# Fitting an antibody Fv to a Paenibacillus redoxin domain

The site on this redoxin domain-containing protein from Paenibacillus mixes exposed hydrophobic side chains with acidic and basic ones. An antibody must cover the nonpolar surface without stranding a charge or crowding a loop.

Target: MKNVENGQKIGELIPDKSYITQHNTTLNLRAIRKRKVLFFISLHCVRCIDLLPEIKKVREPNTEILLFSSADQEDLQELDHFFQQKISIVSLSREQAKLDFQVYDYPFCVVADTSHCIYSKGAAYNAVDVMELIHHRGGSKFLKMFGKRI

Starting Fv: VH: QVQLQQSGPGLVKPSQTLSLTCGISGDSIPDTIYLDNWLRQSPSRGLEWLGRTIYIEVLFNDYAVSMKSRITINPDTSRNQFSLQLNSVTPEDTAVYYCARLESRGTPTGGSKSQVWGRGTLVTVSS VL: QSVLTQPPSASGTPGQRVTISCSGSSSNIGSFDVNWYQQVPGKPPKLLIYYDDSRPSGVSDRFSGSKSGTSASLAISGLQSEDEADYYCEAPDSDDLSTVFGGGTKLTVL

Computed backbone of the complex, before any changes:
């Protein structure tokens, strides 16, 4: 069975697409003039739940954090409360995550620059992993894509 | 060292509400994520997850979508317990009901996980 | 009619290695971590493996988990009589918006 690379390729642009947030507002990803850190999670996934407090610890200037979850609107309200309304949260089905971002495995993190170009991506399980992804330039996590599943 | 004590009636009439309580004994550990689950097991359906309370600084619930219209899980931290209510039961809800706590210490950076289950409560919904 | 498919039974003799398979889909095992549970008759389930291949404290290293594609496997090496139990796999499922279990495998130690 062939392994599918997780996430859009480095150098691609994030989708030119609008999403509905937990507040029923429209969010256009390409209107954000900051670095974008996109997390893909599910509340039924224990490893994803374990990541939530770690996302909350991420501090980086000129950076927008966005959370995509396959949860319904009621569950997004609980996440919004946990994050103290400080991040944008989008309900995104597994099929939409595949179509829009080519994300197949969870949890996952994608980092795009102010020009919307993806420059880093990978599985992230704690705040250290996230900071390494944010500060890693020129590709996937340090250990090369050839010997590592993402 | 955490132990779970289940209580509640073993016989419920159709259309009534099934109510169970899970008491938690043992100390809270700082920087720990708690997932407090309700599950059930029957010969016809096997193991089913019903829902959980997630404790990560605050408490919030997560239900199986199929159960959302009938289920409520009520955490009660002052009594160190959590309860299950399942409305409008039918004979298909007959099962052994379990509560279970999953702990994730030192989250998520490599602390060990541990899980403790209650002994189970057979609930019969008689027609 | 479990969402995750396991063989209903498995057997081995003491000292053998036995594997138990769990077959799912892209909406569950293909997207998320797999957990495994051991249930000794008359007792509640016990967490055996989490995050595909991690063991809780107190679980023997004779138990190992692995995953490939949409399938997972539990291996038990050095089989012992006390390993006689039912074994269940479990994974989140993004289509059912739930977590789902396999039907269980009854392991007999001959």
């Amino acid at each position: 069975m062939k392994n599918v690379e997780n996430g859009q390729k480095i150098g691609e642009l994030i989708p030119d697409k609008s999403y509905i947030t937990q507040h029923n507002t429209t969010l256009n990803l390409r209107a954000i003039r900051k670095r974008k850190v996109l997390f893909f999670i599910s509340l039924h996934c224990v490893r994803c739940i374990d990541l939530l407090p770690e996302i909350k610890k991420v501090r980086e200037p000129n950076t927008e954090i966005l959370l995509f979850s396959s949860a319904d609107q009621e569950d997004l309200q609980e996440l919004d409360h946990f994050f103290q309304q400080k991040i944008s949260i989008v309900s995104l089905s597994r099929e939409q995550a595949k179509l829009d971002f080519q994300v197949y495995d969870y949890p996952f993190c994608v980092v795009a620059d102010t020009s919307h170009c993806i420059y880093s991506k990978g599985a992230a399980y704690n705040a250290v992993d996230v900071m390494e992804l944010i500060h890693h330039r020129g590709g996937s996590k340090f250990l090369k894509m050839f010997g590592k599943r993402i | 060292q955490v132990q779970l004590q289940q209580s509640g009636p073993g016989l419920v009439k159709p259309s009534q509400t099934l109510s169970l309580t899970c008491g938690i004994s043992g100390d809270s550990i700082p920087d720990t994520i708690y997932l407090d689950n309700w599950l059930r097991q029957s010969p016809s359906r096997g193991l089913e997850w019903l829902g959980r309370t997630i404790y990560i600084e605050v408490l919030f619930n997560d239900y199986a979508v199929s159960m959302k219209s009938r289920i409520t899980i009520n955490p009660d931290t002052s009594r160190n317990q959590f309860s299950l209510q399942l409305n409008s039961v039918t004979p298909e809800d007959t099962a052994v009901y379990y509560c279970a706590r999953l702990e994730s210490r030192g989250t998520p950076t490599g602390g060990s996980k541990s899980q403790v289950w209650g002994r189970g409560t057979l609930v019969t919904v008689s027609s | 009619q479990s969402v995750l498919t396991q063989p209903p039974s498995a057997s081995g003799t003491p000292g053998q290695r036995v594997t138990i398979s769990c077959s799912g889909s892209s909406s569950n095992i293909g997207s998320f971590d797999v957990n495994w549970y051991q249930q000794v008759p008359g007792k509640p389930p016990k967490l055996l493996i989490y995050y595909d291949d991690s063991r809780p404290s107190g679980v023997s290293d004779r138990f190992s988990g692995s995953k490939s594609g949409t399938s997972a496997s539990l291996a038990i090496s050095g089989l012992q009589s006390e390993d006689e139990a039912d074994y269940y796999c479990e994974a989140p499922d993004s289509d059912d918006l739930s977590t789902v279990f396999g039907g269980g495998t009854k392991l007999t130690v001959l």

All structures and effects on binding are model estimates, untested by experiment. Numbering is sequential along each chain. Each mutant is compared with the baseline, the best design so far.

## Heavy-chain I56E/T109I

Heavy-chain I56 rests against target L52, P53 and F82, while T109 has no stable contact. Predicted affinity falls sharply. The mutant cannot be placed reliably, so its contacts are unknown, but a carboxylate probably suits this nonpolar patch poorly.

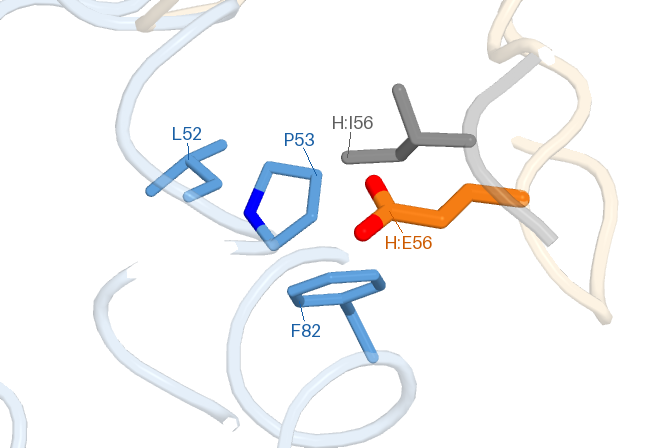
Heavy-chain I56E overlaid on the earlier pose near target L52, P53 and F82, with the old side chain gray, the new one orange and target residues blue. Throughout, dashed lines are the polar contacts of just the one model drawn; the text goes by what most predictions agree on, which may be fewer bonds.

## Heavy-chain F60L/G111N

Heavy-chain F60 contacts target L43 and E78; G111 has no regular partner. Predicted affinity rises, and both edits enter the baseline. L60 additionally reaches target D75 and L79, and N111 hydrogen-bonds to target D50. The more flexible leucine, the new polar contact, or both could be responsible.

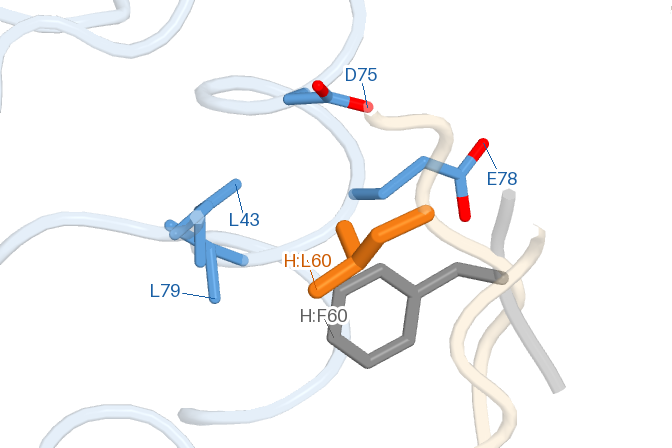
Heavy-chain F60L with target L43, D75, E78 and L79.

## Heavy-chain L35R/L59F/T109S

Heavy-chain L35 lies against target V46, while L59 and T109 only graze target E78 and I150, respectively. The combination is predicted to be deleterious and is dropped. R35 contacts target V46 and I49 and forms a salt bridge with D50, but heavy-chain R52 and N111 lose hydrogen bonds. The new ion pair may not repay those losses and the cost of desolvating arginine.

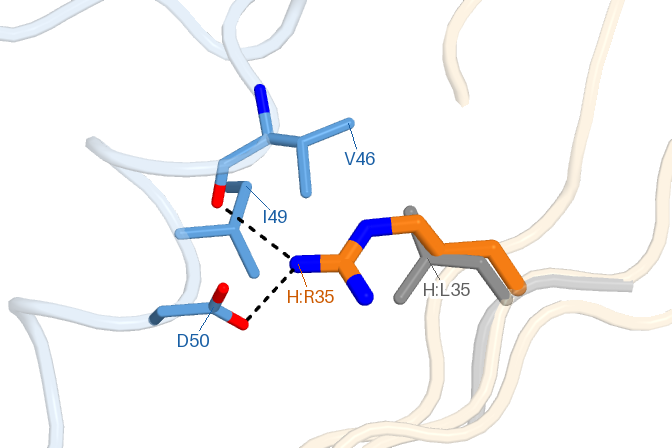
Heavy-chain L35R with target V46, I49 and D50.

## Heavy-chain N61I/N111D

Heavy-chain N61 hydrogen-bonds through its backbone to target D75, and N111 bonds to target D50. Predicted affinity holds level, so the baseline stays. I61 keeps the backbone bond, while D111 trades its bond for a like-charge approach to D50. The N111 bond may therefore contribute little.

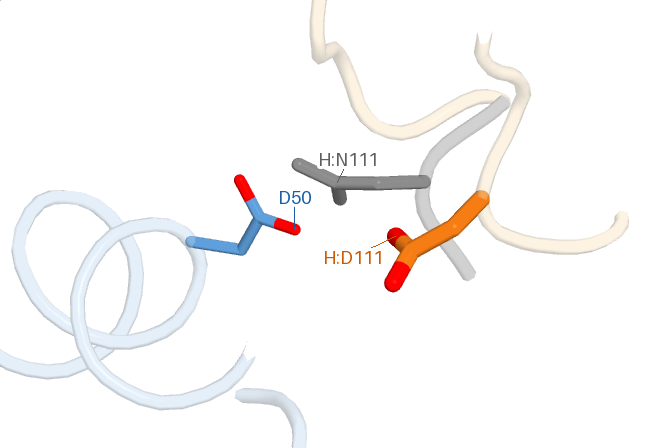
Heavy-chain N111D beside target D50.

## Heavy-chain L59R/L60I/N61I

Heavy-chain L59 skims target E78, L60 contacts target L43, D75, E78 and L79, and N61 bonds to D75. These edits are predicted to be neutral and are not kept. R59 remains peripheral, I60 retains only E78 and L79, and I61 loses the backbone bond. This stretch seems to tolerate some loosening.

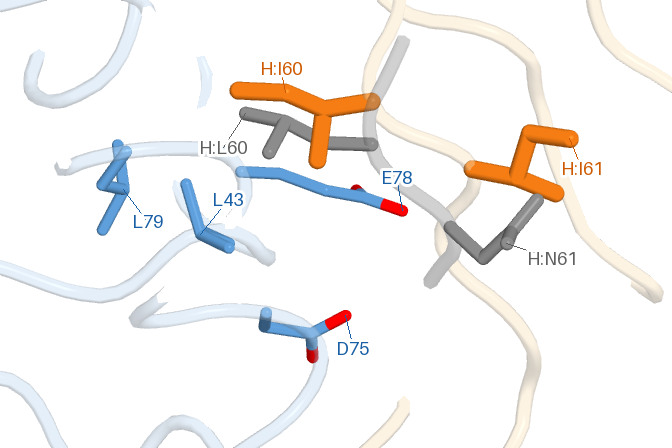
Heavy-chain L60I/N61I with target L43, D75, E78 and L79.

## Heavy-chain I33F/I56D / light-chain F32V

Heavy-chain I33 touches target I49 and P53, and I56 covers target L52, P53 and F82. Light-chain F32 meets target C45 and Y106. Predicted affinity decreases steeply, and no dependable pose emerges. An acid at heavy-chain 56 is again suspect, although the other edits also disturb nonpolar contacts.

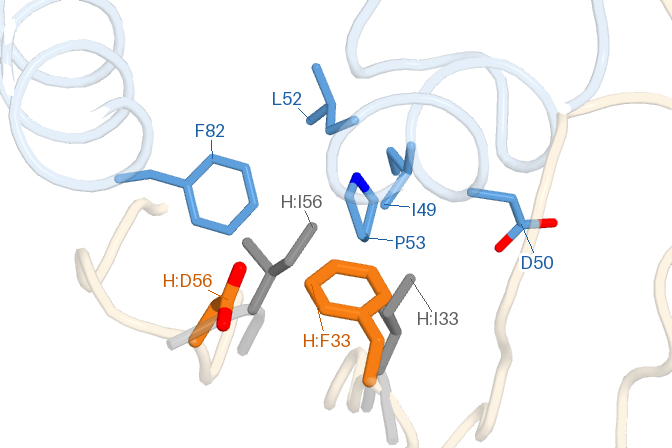
Heavy-chain I33F/I56D overlaid on the earlier pose near target I49, P53 and F82.

## Heavy-chain L35F / light-chain L97E

Heavy-chain L35 contacts target V46, and the light-chain L97 backbone bonds to target H44. The pair is predicted to be beneficial and joins the baseline. F35 spans target V46 and I49, while E97 preserves the backbone bond. Broader hydrophobic coverage is a plausible cause, though neither edit is tested alone.

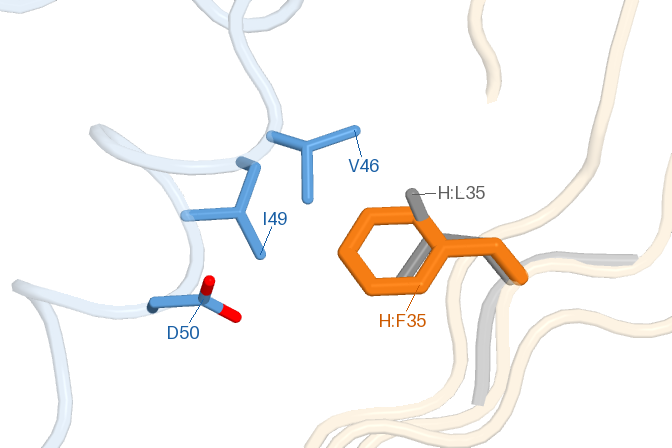
Heavy-chain L35F with target V46, I49 and D50.

## Heavy-chain V58Y / light-chain S31K/T99N

Heavy-chain V58 sits against target E78, H81 and F82. Light-chain S31 hydrogen-bonds to target R94 and the backbones of Y104 and Y106, while T99 brushes target H44. Predicted affinity falls a long way, and the mutant is discarded. Y58 loses E78, and K31 gives up its hydrogen bonds and brings positive charge near R94. Repulsion and added bulk may both contribute.

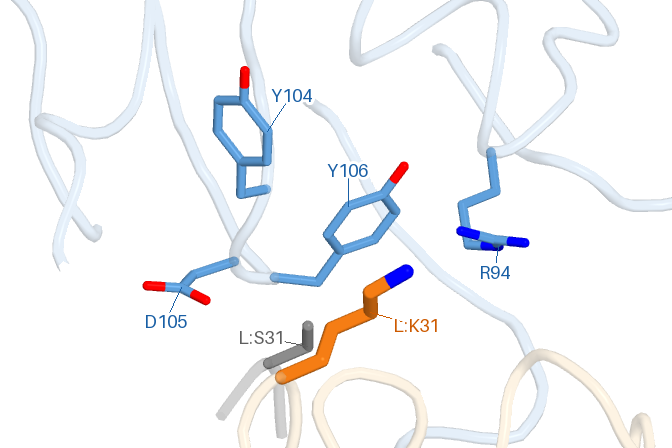
Light-chain S31K among target R94, Y104, D105 and Y106.

## Heavy-chain L59W / light-chain S31A/S94G

Heavy-chain L59 is marginal to target E78. Light-chain S31 bonds to target R94, Y104 and Y106, and S94 also bonds to R94. Predicted affinity increases, and all three edits carry forward.

W59 stays marginal, A31 keeps only the backbone bond to Y106, and G94 largely releases R94. Light-chain D95 gains a salt bridge with that arginine, and heavy-chain R52 regains a bond to the target L43 backbone. Smaller side chains may let the ion pair form.

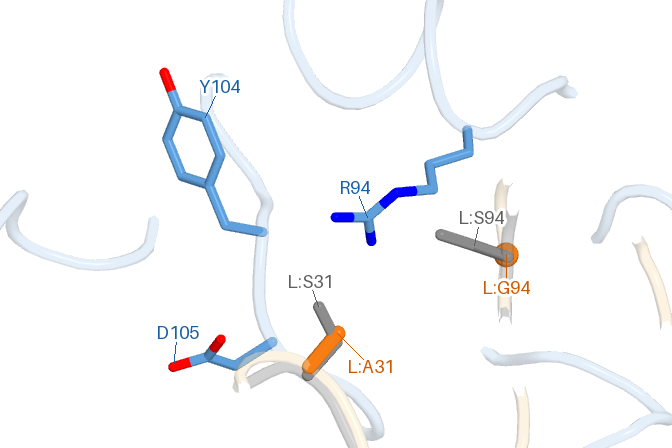
Light-chain S31A/S94G near target R94, Y104 and D105.

## Heavy-chain G106K / light-chain D96L

Neither original residue touches the target consistently. Predicted affinity is essentially unchanged, and the baseline stands. Heavy-chain K106 approaches the like-charged target K57, while light-chain L96 finds no partner. Both positions probably remain too exposed to matter much.

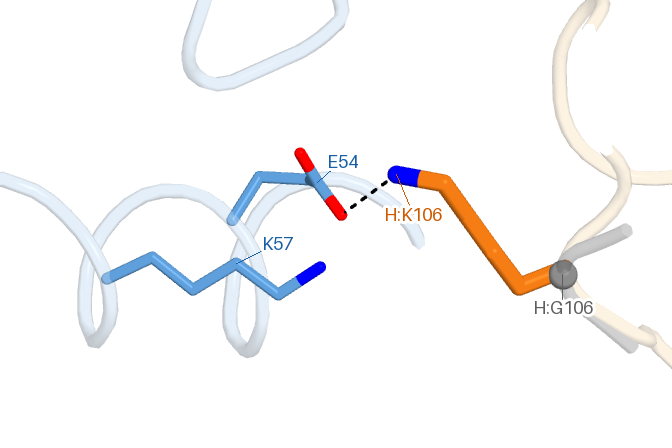
Heavy-chain G106K near target E54 and K57.

## Heavy-chain F35M / light-chain A31Y

Heavy-chain F35 covers target V46 and I49, and light-chain A31 pairs with the target Y106 backbone. The edits are predicted to be strongly deleterious and are rejected. The pose shifts: M35 retains only V46, and Y31 loses Y106 and just reaches target N3. Tyrosine may be too large here, with reduced coverage by methionine possibly adding to the loss.

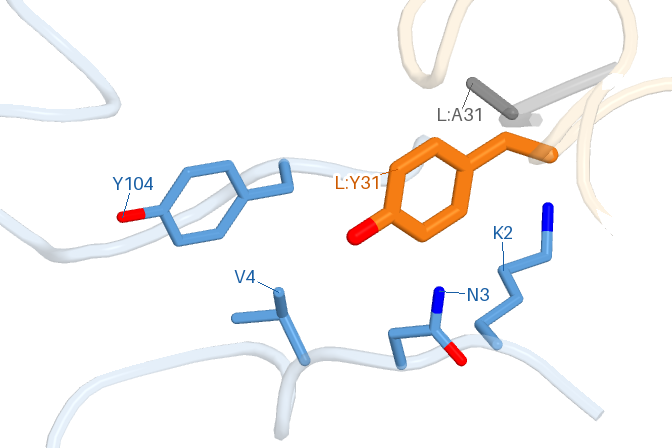
Light-chain A31Y near target K2, N3, V4 and Y104, with the old binder overlaid on the new pose.

## Heavy-chain I33E / light-chain D53S

Heavy-chain I33 leans on target P53; light-chain D53 has no lasting contact. Predicted affinity decreases greatly, leaving the baseline in place. Neither new residue engages the target, and heavy-chain F35 and L102 lose target V46 while I56 loses P53. The glutamate likely unsettles the surrounding hydrophobic cluster.

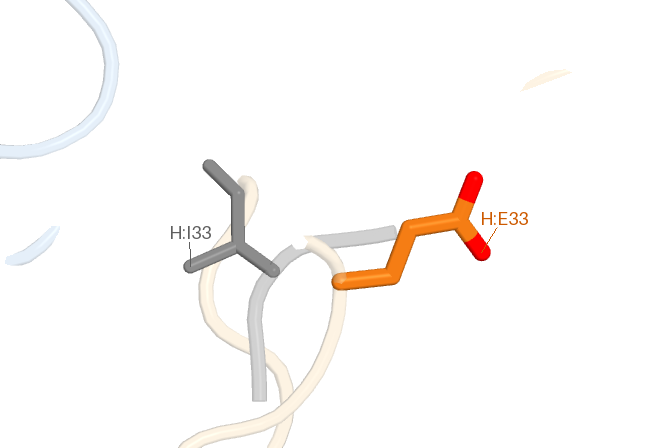
Heavy-chain I33E, with the old binder overlaid on the new pose and no target residue close enough to draw.

## Heavy-chain E57Q / light-chain D52G

Heavy-chain E57 forms a salt bridge with target K56 and touches F82, while light-chain D52 has no steady partner. The predicted effect is neutral, and neither edit is retained. Q57 hydrogen-bonds to K56 and still meets F82, suggesting that an amide can substitute for the charge.

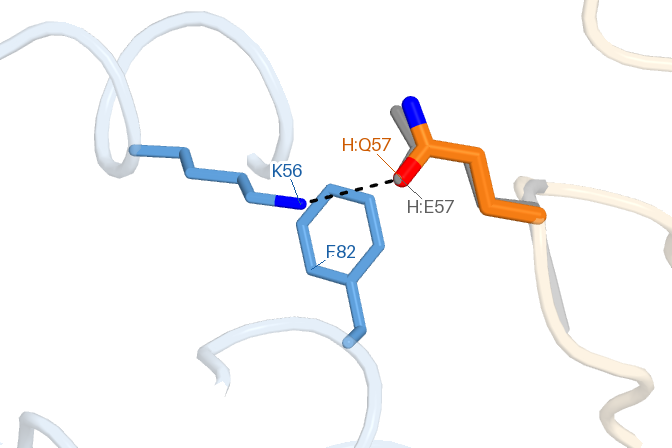
Heavy-chain E57Q with target K56 and F82.

## Heavy-chain R52Q / light-chain D52Y/G94Q

Heavy-chain R52 bonds to the backbones of target L43 and H44. Light-chain D52 makes no stable contact, and G94 grazes target R94. Predicted affinity scarcely moves, so the baseline remains. Heavy-chain Q52 loses both bonds, light-chain Y52 brushes target R47, and Q94 settles against target R94 and Y106. Gains and losses may cancel.

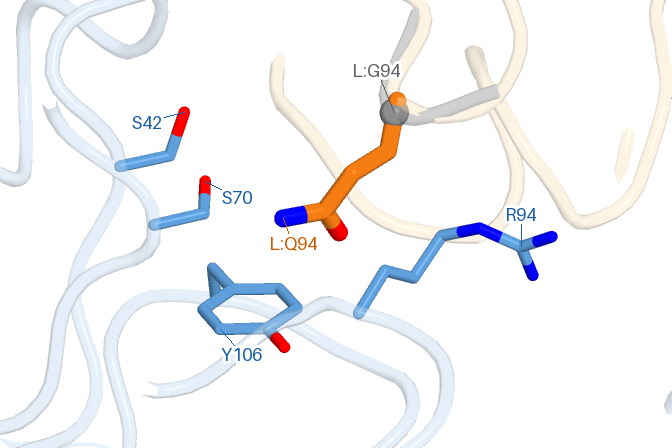
Light-chain G94Q with target S42, S70, R94 and Y106.

## Heavy-chain Y34I/I56L / light-chain D53S

Heavy-chain I56 contacts target L52, P53 and F82; heavy-chain Y34 and light-chain D53 have no regular partners. This mutant is predicted to be neutral and is set aside. L56 keeps the same contacts, consistent with a need for aliphatic character rather than one exact shape. Tolerance of D53S here also points to heavy-chain I33E as the cause of the earlier loss.

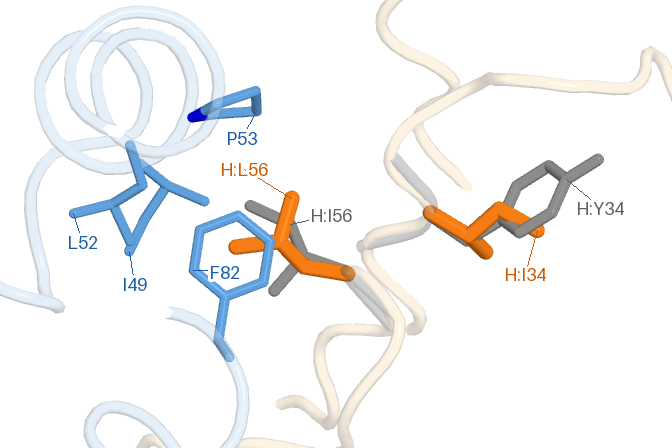
Heavy-chain I56L/Y34I with target I49, L52, P53 and F82.

## Heavy-chain F35L / light-chain Y50W/G94N

Heavy-chain F35 spans target V46 and I49. Light-chain Y50 has no consistent contact, and G94 skims target R94. Predicted affinity falls, and the edits are dropped. L35 only grazes its partners, W50 finds none, and N94 contacts R94, while light-chain D95 approaches the like-charged target E95. Losing the ring probably contributes, though repulsion may too.

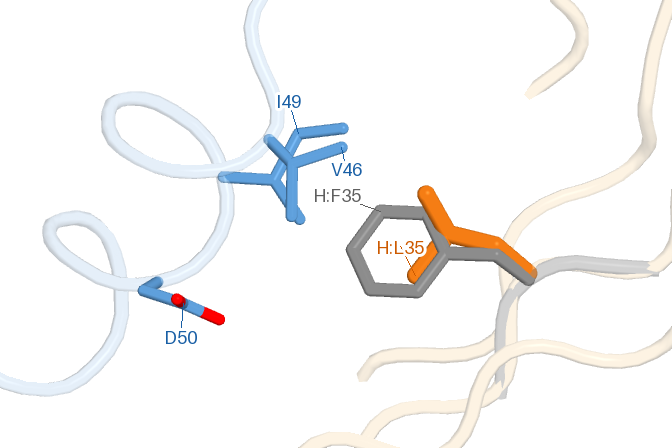
Heavy-chain F35L with target V46, I49 and D50.

## The resulting design

The best design carries heavy-chain L35F/L59W/F60L/G111N and light-chain S31A/S94G/L97E. Its predicted affinity is far above that of the start, and its interface is modeled with confidence.

Final Fv: VH: QVQLQQSGPGLVKPSQTLSLTCGISGDSIPDTIYFDNWLRQSPSRGLEWLGRTIYIEVWLNDYAVSMKSRITINPDTSRNQFSLQLNSVTPEDTAVYYCARLESRGTPTGNSKSQVWGRGTLVTVSS VL: QSVLTQPPSASGTPGQRVTISCSGSSSNIGAFDVNWYQQVPGKPPKLLIYYDDSRPSGVSDRFSGSKSGTSASLAISGLQSEDEADYYCEAPDGDDESTVFGGGTKLTVL

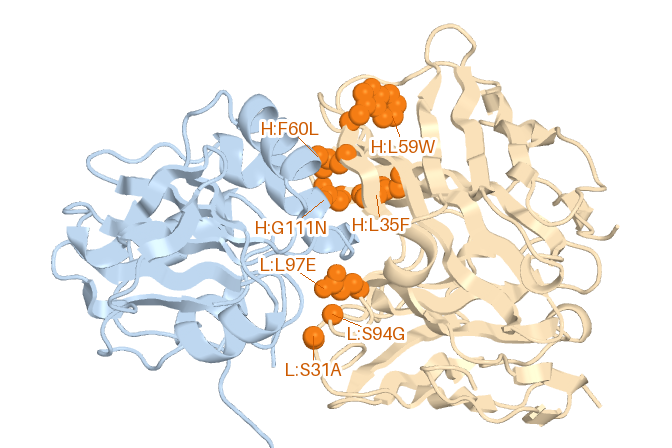
The final complex, with the target pale blue, the binder pale orange and side chains that differ from the start as orange spheres.

## What the target wants

The predictions favor hydrophobic coverage of the target helices: phenylalanine at heavy-chain 35 over V46 and I49, isoleucine at heavy-chain 33 against P53, and isoleucine or leucine at heavy-chain 56 against L52, P53 and F82. Heavy-chain V58 and an aliphatic residue at 60 extend this surface toward target H81 and L79.

Near the target loops, the models favor a small residue at light-chain 31 that preserves the backbone bond to Y106, with light-chain F32 covering C45 and Y106. Modeled salt bridges join light-chain D33 and D95 to target R47 and R94, and heavy-chain K113 and K68 to target D50 and D72, though these binder residues are never varied. Target K56 appears to accept either an acid or an amide at heavy-chain 57.

The predictions argue against acids at heavy-chain 33 or 56, replacing the ring at heavy-chain 35, and bulky or positive side chains at light-chain 31. Because every mutant combines edits, these preferences remain inferences.